Designing a minibinder for RNA polymerase subunit F

The target is DNA-directed RNA polymerase subunit F from Fervidicoccus, part of the archaeal transcription machinery. Its binding site spans a short strand, nearby loops and several helices.

Target sequence: MVRKIIESRLVDNYEAAKILKEKLGSEGGQQNPIVARTEEFLSQVATKCDYEKSREVLKELMEIGISRETAIMLLNTLPTEEAEIRALLPSESQTLPLESTKKIAEILSKCQSK

Starting binder, 75 residues: MASIYIGFDDEDDEYAFIAQILKNIFDTLYEKARIRDGKIEALLELAEKMEEVDEDSDPELLEKILDKLIEINKQ

Computed backbone of the complex, before any changes:
Amino acid sequence: MVRKIIESRLVDNYEAAKILKEKLGSEGGQQNPIVARTEEFLSQVATKCDYEKSREVLKELMEIGISRETAIMLLNTLPTEEAEIRALLPSESQTLPLESTKKIAEILSKCQSK
Amino acid sequence: MASIYIGFDDEDDEYAFIAQILKNIFDTLYEKARIRDGKIEALLELAEKMEEVDEDSDPELLEKILDKLIEINKQ
Repeated sequence: MVRKIIESRLVDNYEAAKILKEKLGSEGGQQNPIVARTEEFLSQVATKCDYEKSREVLKELMEIGISRETAIMLLNTLPTEEAEIRALLPSESQTLPLESTKKIAEILSKCQSK
Repeated sequence: MASIYIGFDDEDDEYAFIAQILKNIFDTLYEKARIRDGKIEALLELAEKMEEVDEDSDPELLEKILDKLIEINKQ
């Protein structure tokens, strides 16, 4: 039997952490230790940005033409150097102009302010 | 590499959601190691087991994967 999937979409680590925290505030999450353990660990992995800024960063990355999947990986890893950014781009996009890589770095730097 | 959110009707949906989150964490740690020329040997060893993870993975497998990811992240 295949379980019913109510919603299926790509999420980044910051949104996933928010979803898990909301579940822990309900009865289901509090009675399942793997949910609590996973939330705790995910929060340690997703620390260099916050949820609200992550929404802005994700939107801006997609507005300049980056696919959602790639934007999520950029957000999840928060590369600091252009070489790291290029290494995360799909091979077709790795021929993008240098200005695109610099723009991506600028957008990602919003997680570092404040 | 894709993160999938699965809405929940029951307890089994929680495990499906956890499976996807663990895959997302694995991908994050793997890509961080790869782009920074870090040591990725432990992540490569885990990669085959991560391919076995899906929405039907049993809780014991998910616990083992979580334990391993936590261990790797401490390195």

All structures and binding effects here come from computer modelling, not measurement. Each mutant is built on and compared with the incumbent, the best design so far, and its substitutions carry forward only if it ranks higher. Residues belong to the binder unless marked as the target's.

Does E11Q+E31S+R36K+E55R improve binding to the target?

Prediction: No, binding is neither better nor worse, so the starting design stays. Ser31 trades packing on target Met73 and Leu88 for target Thr77. Lys36 keeps the salt bridge to target Glu84 but loses the hydrogen bond to that threonine's backbone. Gln11 and Arg55 make little or no contact. New packing by Met1 may offset the losses.

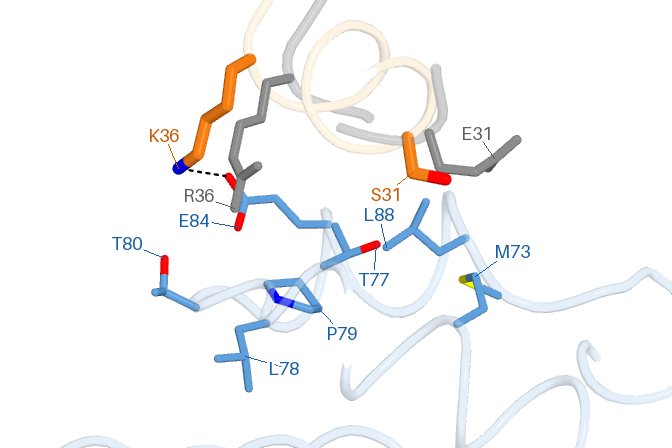
R36K and E31S near target Met73, Thr77, Glu84 and Leu88, with old side chains gray, new ones orange and target residues blue. In every panel, a dashed line is a polar contact in that particular model; the text counts only contacts that most of the models share.

Is the L22K+I25K mutant a stronger binder?

Prediction: No, it is far weaker, and no reliable bound arrangement emerges. In the incumbent's first helix, Ile25 rests on target Phe41 and Leu42, while Leu22 grazes target Thr38. Forcing charged lysines against this largely hydrophobic surface is probably costly.

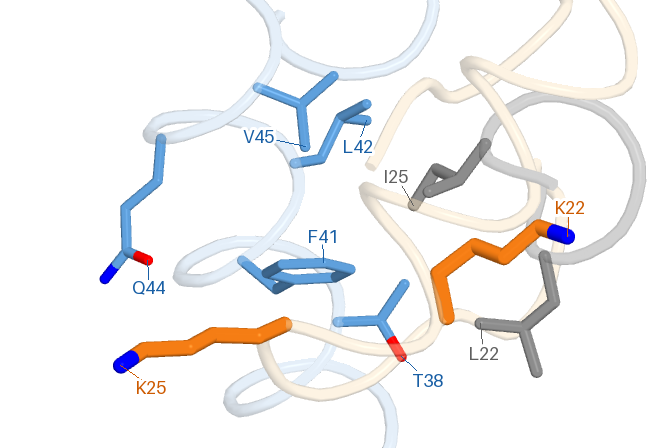
I25K and L22K overlaid on the incumbent's pose, near target Thr38, Phe41 and Leu42.

Is Y5L+D9N+Y15N+L66F a poorer binder than the incumbent?

Prediction: Yes, much poorer. Leu5 packs on target Ile5 but lacks Tyr5's backbone pairing with target Arg9. Asn9 leaves target Ile6, and Asn15 leaves target Asn32 and Ile34. Phe66 keeps the leucine's partners, so the lost contacts are the more visible explanation.

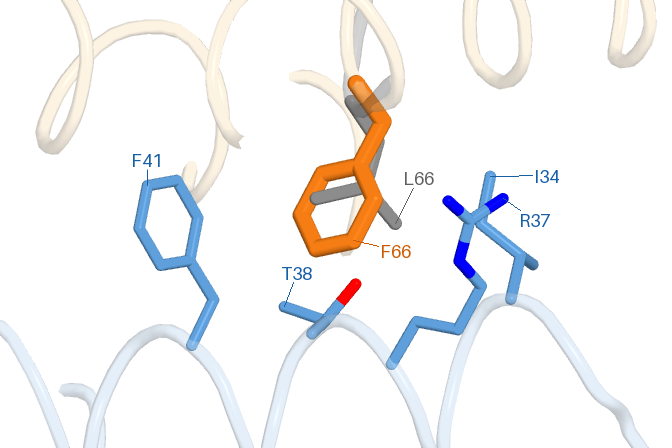
L66F beside target Arg37, Thr38 and Phe41.

K32R+N73H: keep or toss, as far as binding goes?

Prediction: Keep; binding improves, and this becomes the incumbent. Arg32, in the first helix, still packs on target Thr77 and adds hydrogen bonds to the backbone of target Val45 and Asn76. Arginine's broad guanidinium group is well suited to reaching several carbonyls at once. His73, in the third helix, lies on target Phe41 as asparagine did. The new bonds may explain the gain, though neither substitution is tested alone.

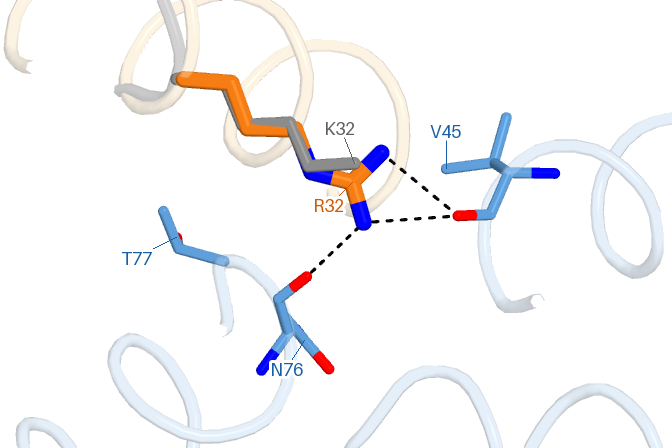
K32R beside target Val45, Asn76 and Thr77.

What is S3R+Y15F+F17M+T28D likely to do to binding?

Prediction: Likely enhance it, and this mutant takes over as incumbent. Arg3 packs on target Arg9 and Leu10, which serine only brushed. Met17 keeps target Ile19 and exchanges target Leu20 for Lys23. Phe15 stays on target Ile34, and Asp28 preserves the hydrogen bond to target Asn13 and packing on target Asn76. Elsewhere, His73 gains packing on target Val45 and a hydrogen bond to the backbone of target Gln44. The benefit may be spread across these adjustments.

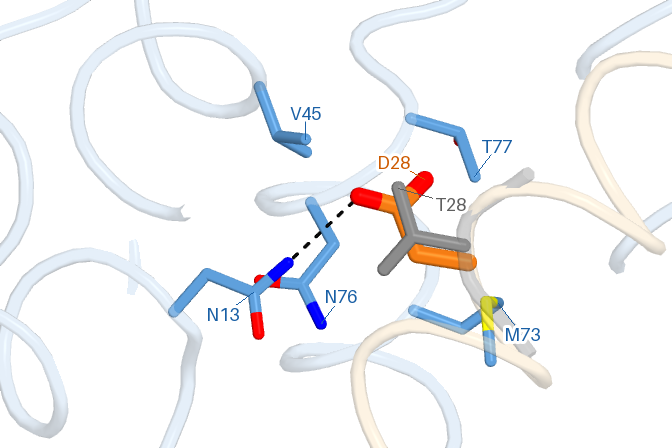
T28D near target Asn13 and Asn76.

Does E14K+D27N+E63D+L69F represent an improvement in binding?

Prediction: No, a large regression. Glu14 forms a salt bridge with target Lys23 and a hydrogen bond with target Asn32. Lys14 loses both, plausibly because the charge is reversed, and packs on target Leu24 instead. Asp63 still pairs with target Arg37 but leaves target Ile34. Phe69 stays on target Phe41, and position 27 has little contact either way.

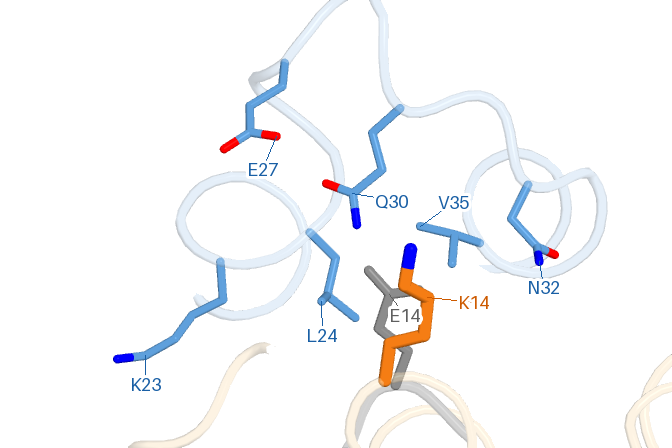
E14K among target Lys23, Leu24, Glu27 and Asn32.

Does E14D+Q20N+D28T+I70L bind more strongly?

Prediction: No, it binds more weakly. Asp14 keeps its bonds to target Lys23 and Asn32, Thr28 and Leu70 retain their predecessors' partners, and Asn20 has none. These contacts do not explain the drop, although His73 does lose its bond to target Gln44.

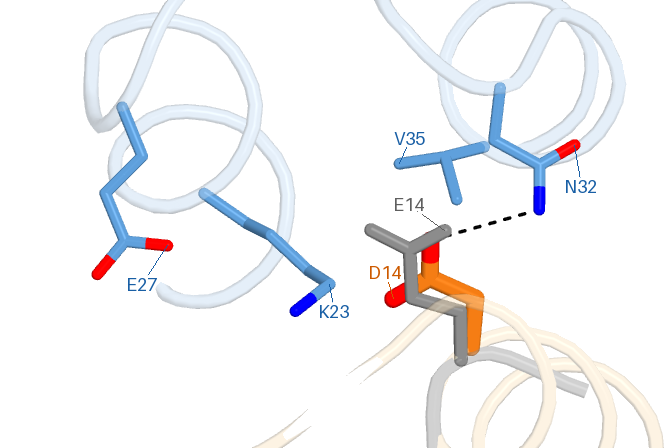
E14D beside target Lys23, Asn32 and Val35.

Is I6L+F8E+E63I+L66E a poorer binder than the incumbent?

Prediction: Yes, by a wide margin. Leu6 preserves backbone pairing with target Glu7, and Glu8 swaps packing on target Arg3 for a salt bridge to target Lys4. Ile63 gives up the salt bridge to target Arg37, while Glu66 forms one and hydrogen-bonds to target Thr38. Placing that carboxylate against target Phe41 may cost more than the new bonds return.

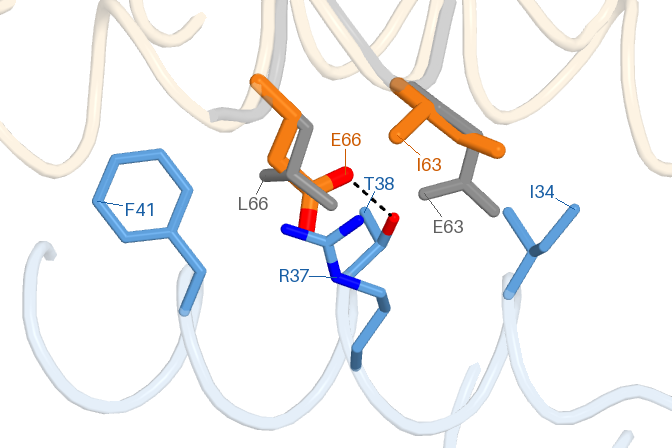
L66E and E63I near target Ile34, Arg37, Thr38 and Phe41.

E14Q+I18M+D28K+D67Y: keep or toss?

Prediction: Toss; binding worsens. Gln14 and Tyr67 lack the charge for the salt bridges to target Lys23 and Arg37, respectively, and Met18 loses target Leu20. Lys28 leaves target Asn13 and bonds to the backbone of target Val45 and Asn76, while Arg32 loses those same bonds. The lysine seems merely to displace an existing interaction.

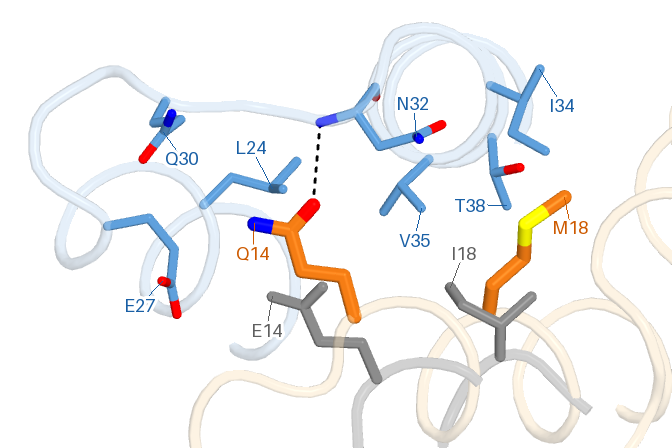
E14Q and I18M near target Asn32, Ile34, Val35 and Thr38.

What is F8V+N24V likely to do to binding?

Prediction: Likely diminish it. In the loop after the binder's strand, Val8 packs on target Ile5, whereas Phe8 lies on target Arg3. Val24 gains packing on target Asn13, which asparagine only skimmed. Met1, Ile6 and Glu14 each lose some packing, so the cost may come from a wider shift.

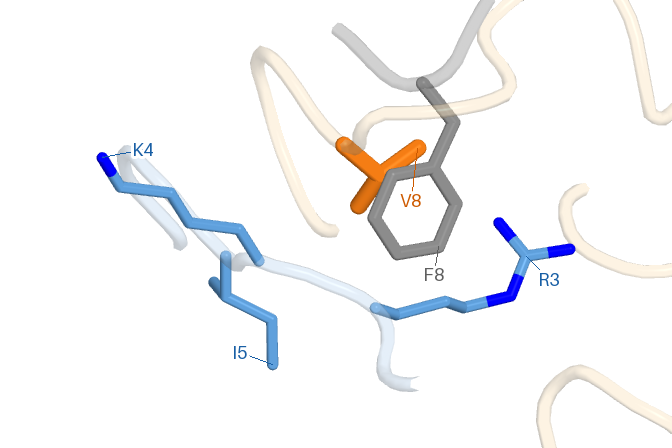
F8V near target Arg3, Lys4 and Ile5.

Does R3I+M17F improve on the incumbent's binding?

Prediction: No, it is a regression. Ile3 only skims target Arg9 and Leu10, suggesting that arginine's reach is useful. Phe17 returns to target Leu20 at the expense of target Lys23, and Ile21 loses target Leu42. Either substitution could be responsible.

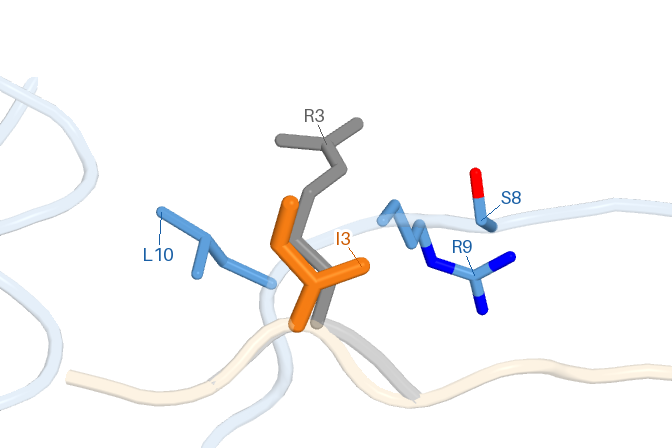
R3I beside target Ser8, Arg9 and Leu10.

Is the F8Y+L69N mutant a stronger binder?

Prediction: No, it is much weaker. Tyr8 keeps target Arg3 and adds target Ile5. Asn69 still touches target Phe41, but a small polar amide is probably a poor replacement for leucine against that ring. Nearby, His73 loses its bond to target Gln44.

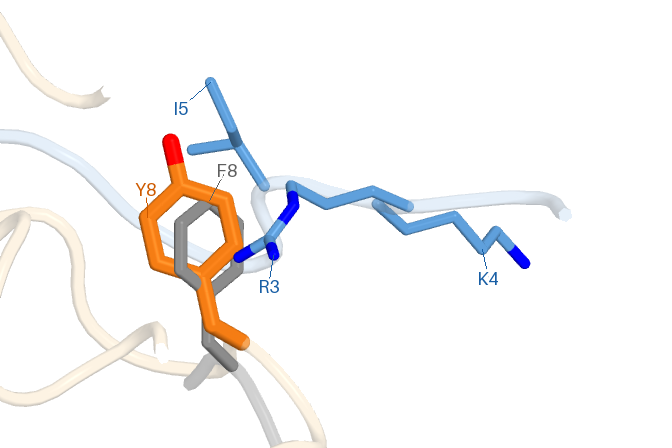
F8Y near target Arg3 and Ile5.

Is E14Y+R36T+L62Y+L69H a poorer binder than the incumbent?

Prediction: Yes, far poorer, with no dependable pose to inspect. The substitutions remove Glu14, which pairs with target Lys23, and Arg36, which grips target Glu84 and the backbone of target Thr77 and Leu78. They also replace Leu69 on target Phe41 and Leu62 at the fringe of target Ile34. Disturbing such widely spaced anchors together may be too much.

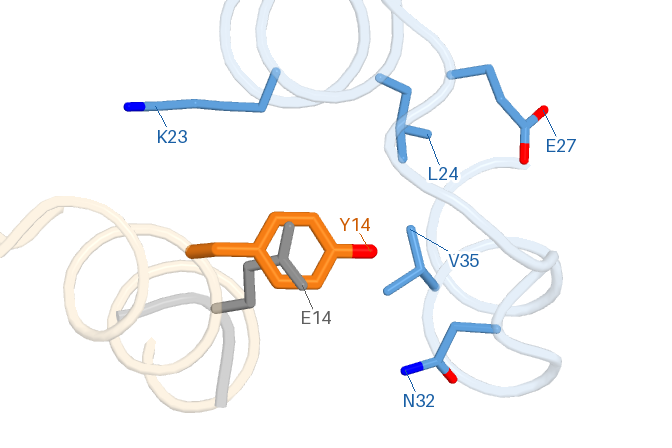
E14Y near target Lys23, Glu27, Asn32 and Val35.

Y5V+E31S: keep or toss, for binding?

Prediction: Toss; binding declines. Val5 keeps target Ile5 but loses target Ser8, and Ser31 only grazes target Met73 and Leu88, where glutamate packs. Smaller side chains presumably cover less surface. However, E31S also appears in the earlier mutant that ties, so its cost may depend on context.

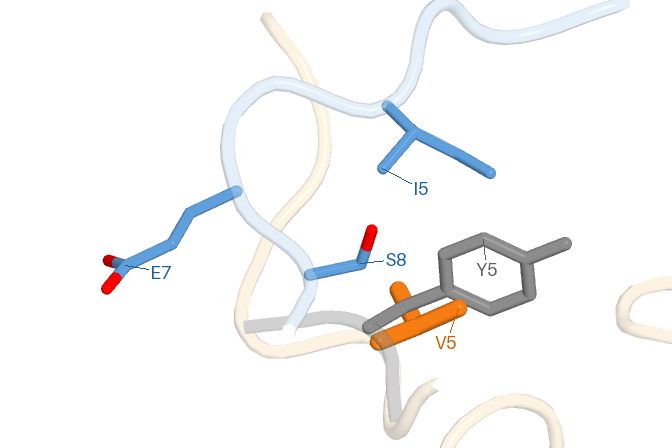
Y5V beside target Ile5, Glu7 and Ser8.

What is G7D+D28Y+L66Y+I70V likely to do to binding?

Prediction: Likely diminish it sharply. Tyr28 packs on target Val45, Asn76 and Thr77 but forfeits the hydrogen bond to target Asn13. Tyr66 adds target Ile34 and a hydrogen bond to target Thr38, Val70 stays on target Phe41, and Asp7 makes scant contact. Met1 loses its packing, perhaps because the bulky rings shift the binder.

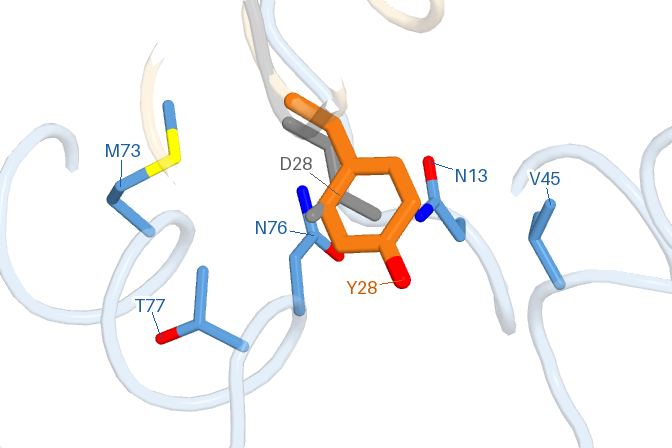
D28Y near target Asn13, Val45, Asn76 and Thr77.

Does E14P+I18R+R32L+D67R represent an improvement in binding?

Prediction: No, a severe regression. Pro14 loses the bonds to target Lys23 and Asn32 and may distort the helix. Arg18 brings charge to a hydrophobic patch and loses target Leu20 and Val35. Leu32 cannot make arginine's hydrogen bonds to the target backbone, and Arg67 no longer pairs with the like-charged target Arg37.

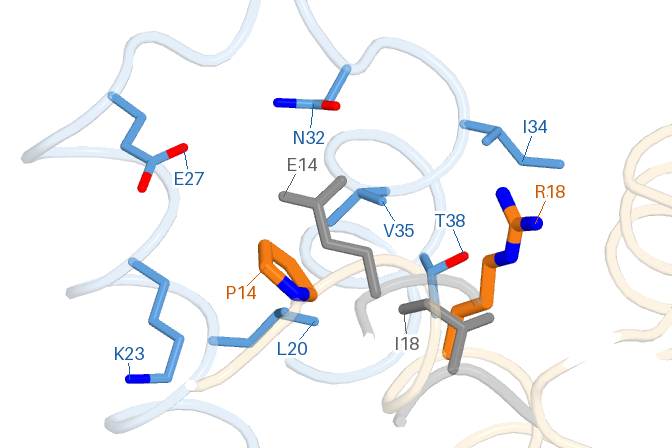
E14P and I18R near target Leu20, Lys23, Ile34 and Val35.

Does M1G+F15N+E63D+I70L bind more strongly?

Prediction: No, far more weakly. Gly1 has no side chain to replace methionine on target Leu10, Ile72 and Met73. Asn15 and Asp63 both give up packing on target Ile34, although Asp63 still pairs with target Arg37 and Leu70 stays on target Phe41. Lost hydrophobic coverage is a plausible cause.

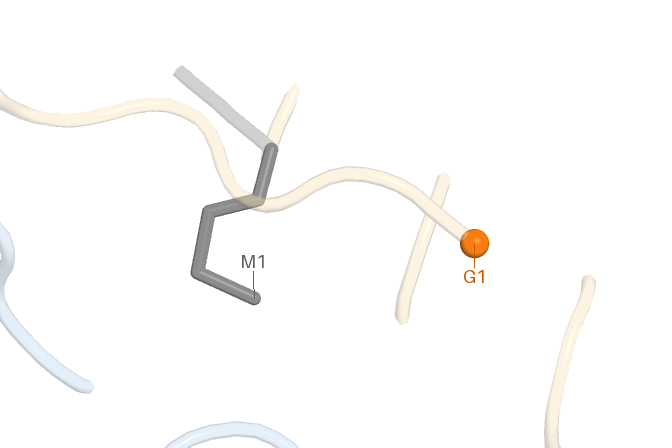
M1G with the old binder overlaid on the new pose, and no target residue near enough to draw.

Is M1I+F8W+R32M+D67Y a poorer binder than the incumbent?

Prediction: Yes, much poorer. Ile1 loses methionine's packing despite being hydrophobic, which suggests that shape matters. Trp8 leaves target Arg3. Met32 keeps target Thr77 but drops the hydrogen bonds to the target backbone, and Tyr67 trades the salt bridge to target Arg37 for a hydrogen bond and packing.

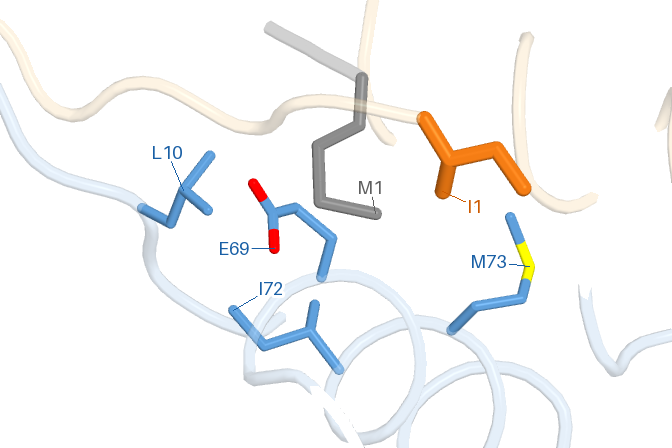
M1I near target Leu10, Glu69, Ile72 and Met73.

D12N+I18V+I35V+I70L: keep or toss?

Prediction: Toss; binding worsens greatly. Asn12 replaces a salt bridge to target Arg3 with a backbone hydrogen bond. The shorter Val18 loses target Leu20 and Thr38, while Val35 still meets target Glu84, Ala87 and Leu88, and Leu70 remains on target Phe41. Glu14 also loses its salt bridge. Modest changes may add up to a looser fit.

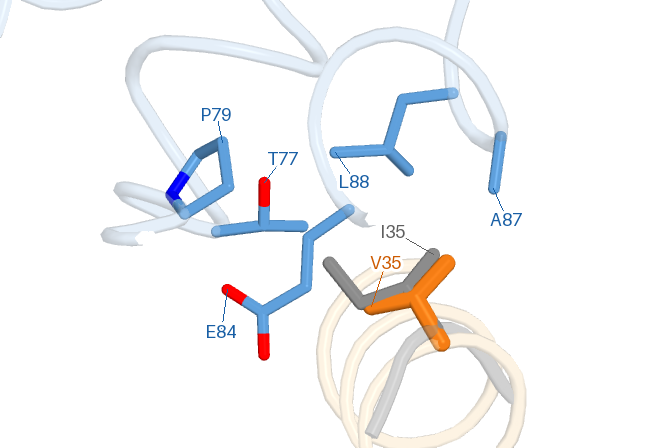
I35V beside target Glu84, Ala87 and Leu88.

The best design overall carries S3R+Y15F+F17M+T28D+K32R+N73H. It is predicted to bind better than the start, with a confidently modelled interface.

Final binder: MARIYIGFDDEDDEFAMIAQILKNIFDDLYERARIRDGKIEALLELAEKMEEVDEDSDPELLEKILDKLIEIHKQ

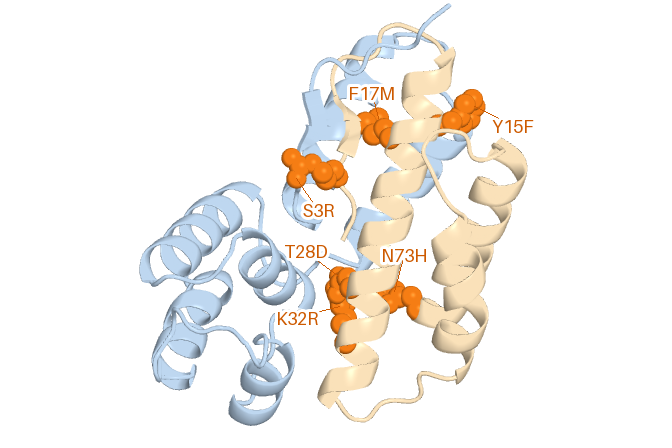
The final complex, with the target pale blue, the binder pale orange and side chains that differ from the start as orange spheres.

What does this target want? Every mutant combines substitutions, so individual preferences are inferred. The predictions favor a hydrophobic center: Phe15, Met17, Ile18 and Ile21 over target Ala16, Ile19, Leu20 and Ile34, with aliphatic Ile25, Leu66, Leu69 and Ile70 around target Phe41. At the binder's N-terminal end, they favor long Met1 and Arg3 side chains, and backbone pairing of Ile4 and Ile6 with the target strand. At the far end of the first helix, Glu31 and Ile35 cover target Leu88.

Around this center, the predictions favor acids at 12, 14, 63 and 67, facing target Arg3, Lys23 and Arg37. They also favor arginines at 32 and 36 to reach the target backbone and Glu84, Asp28 to bond with target Asn13, and His73 beside target Gln44. They disfavor charged or polar groups in the hydrophobic center, trimmed packing residues, bulky replacements at 28 and 66, and neutralized or reversed acids opposite the target's basic side chains.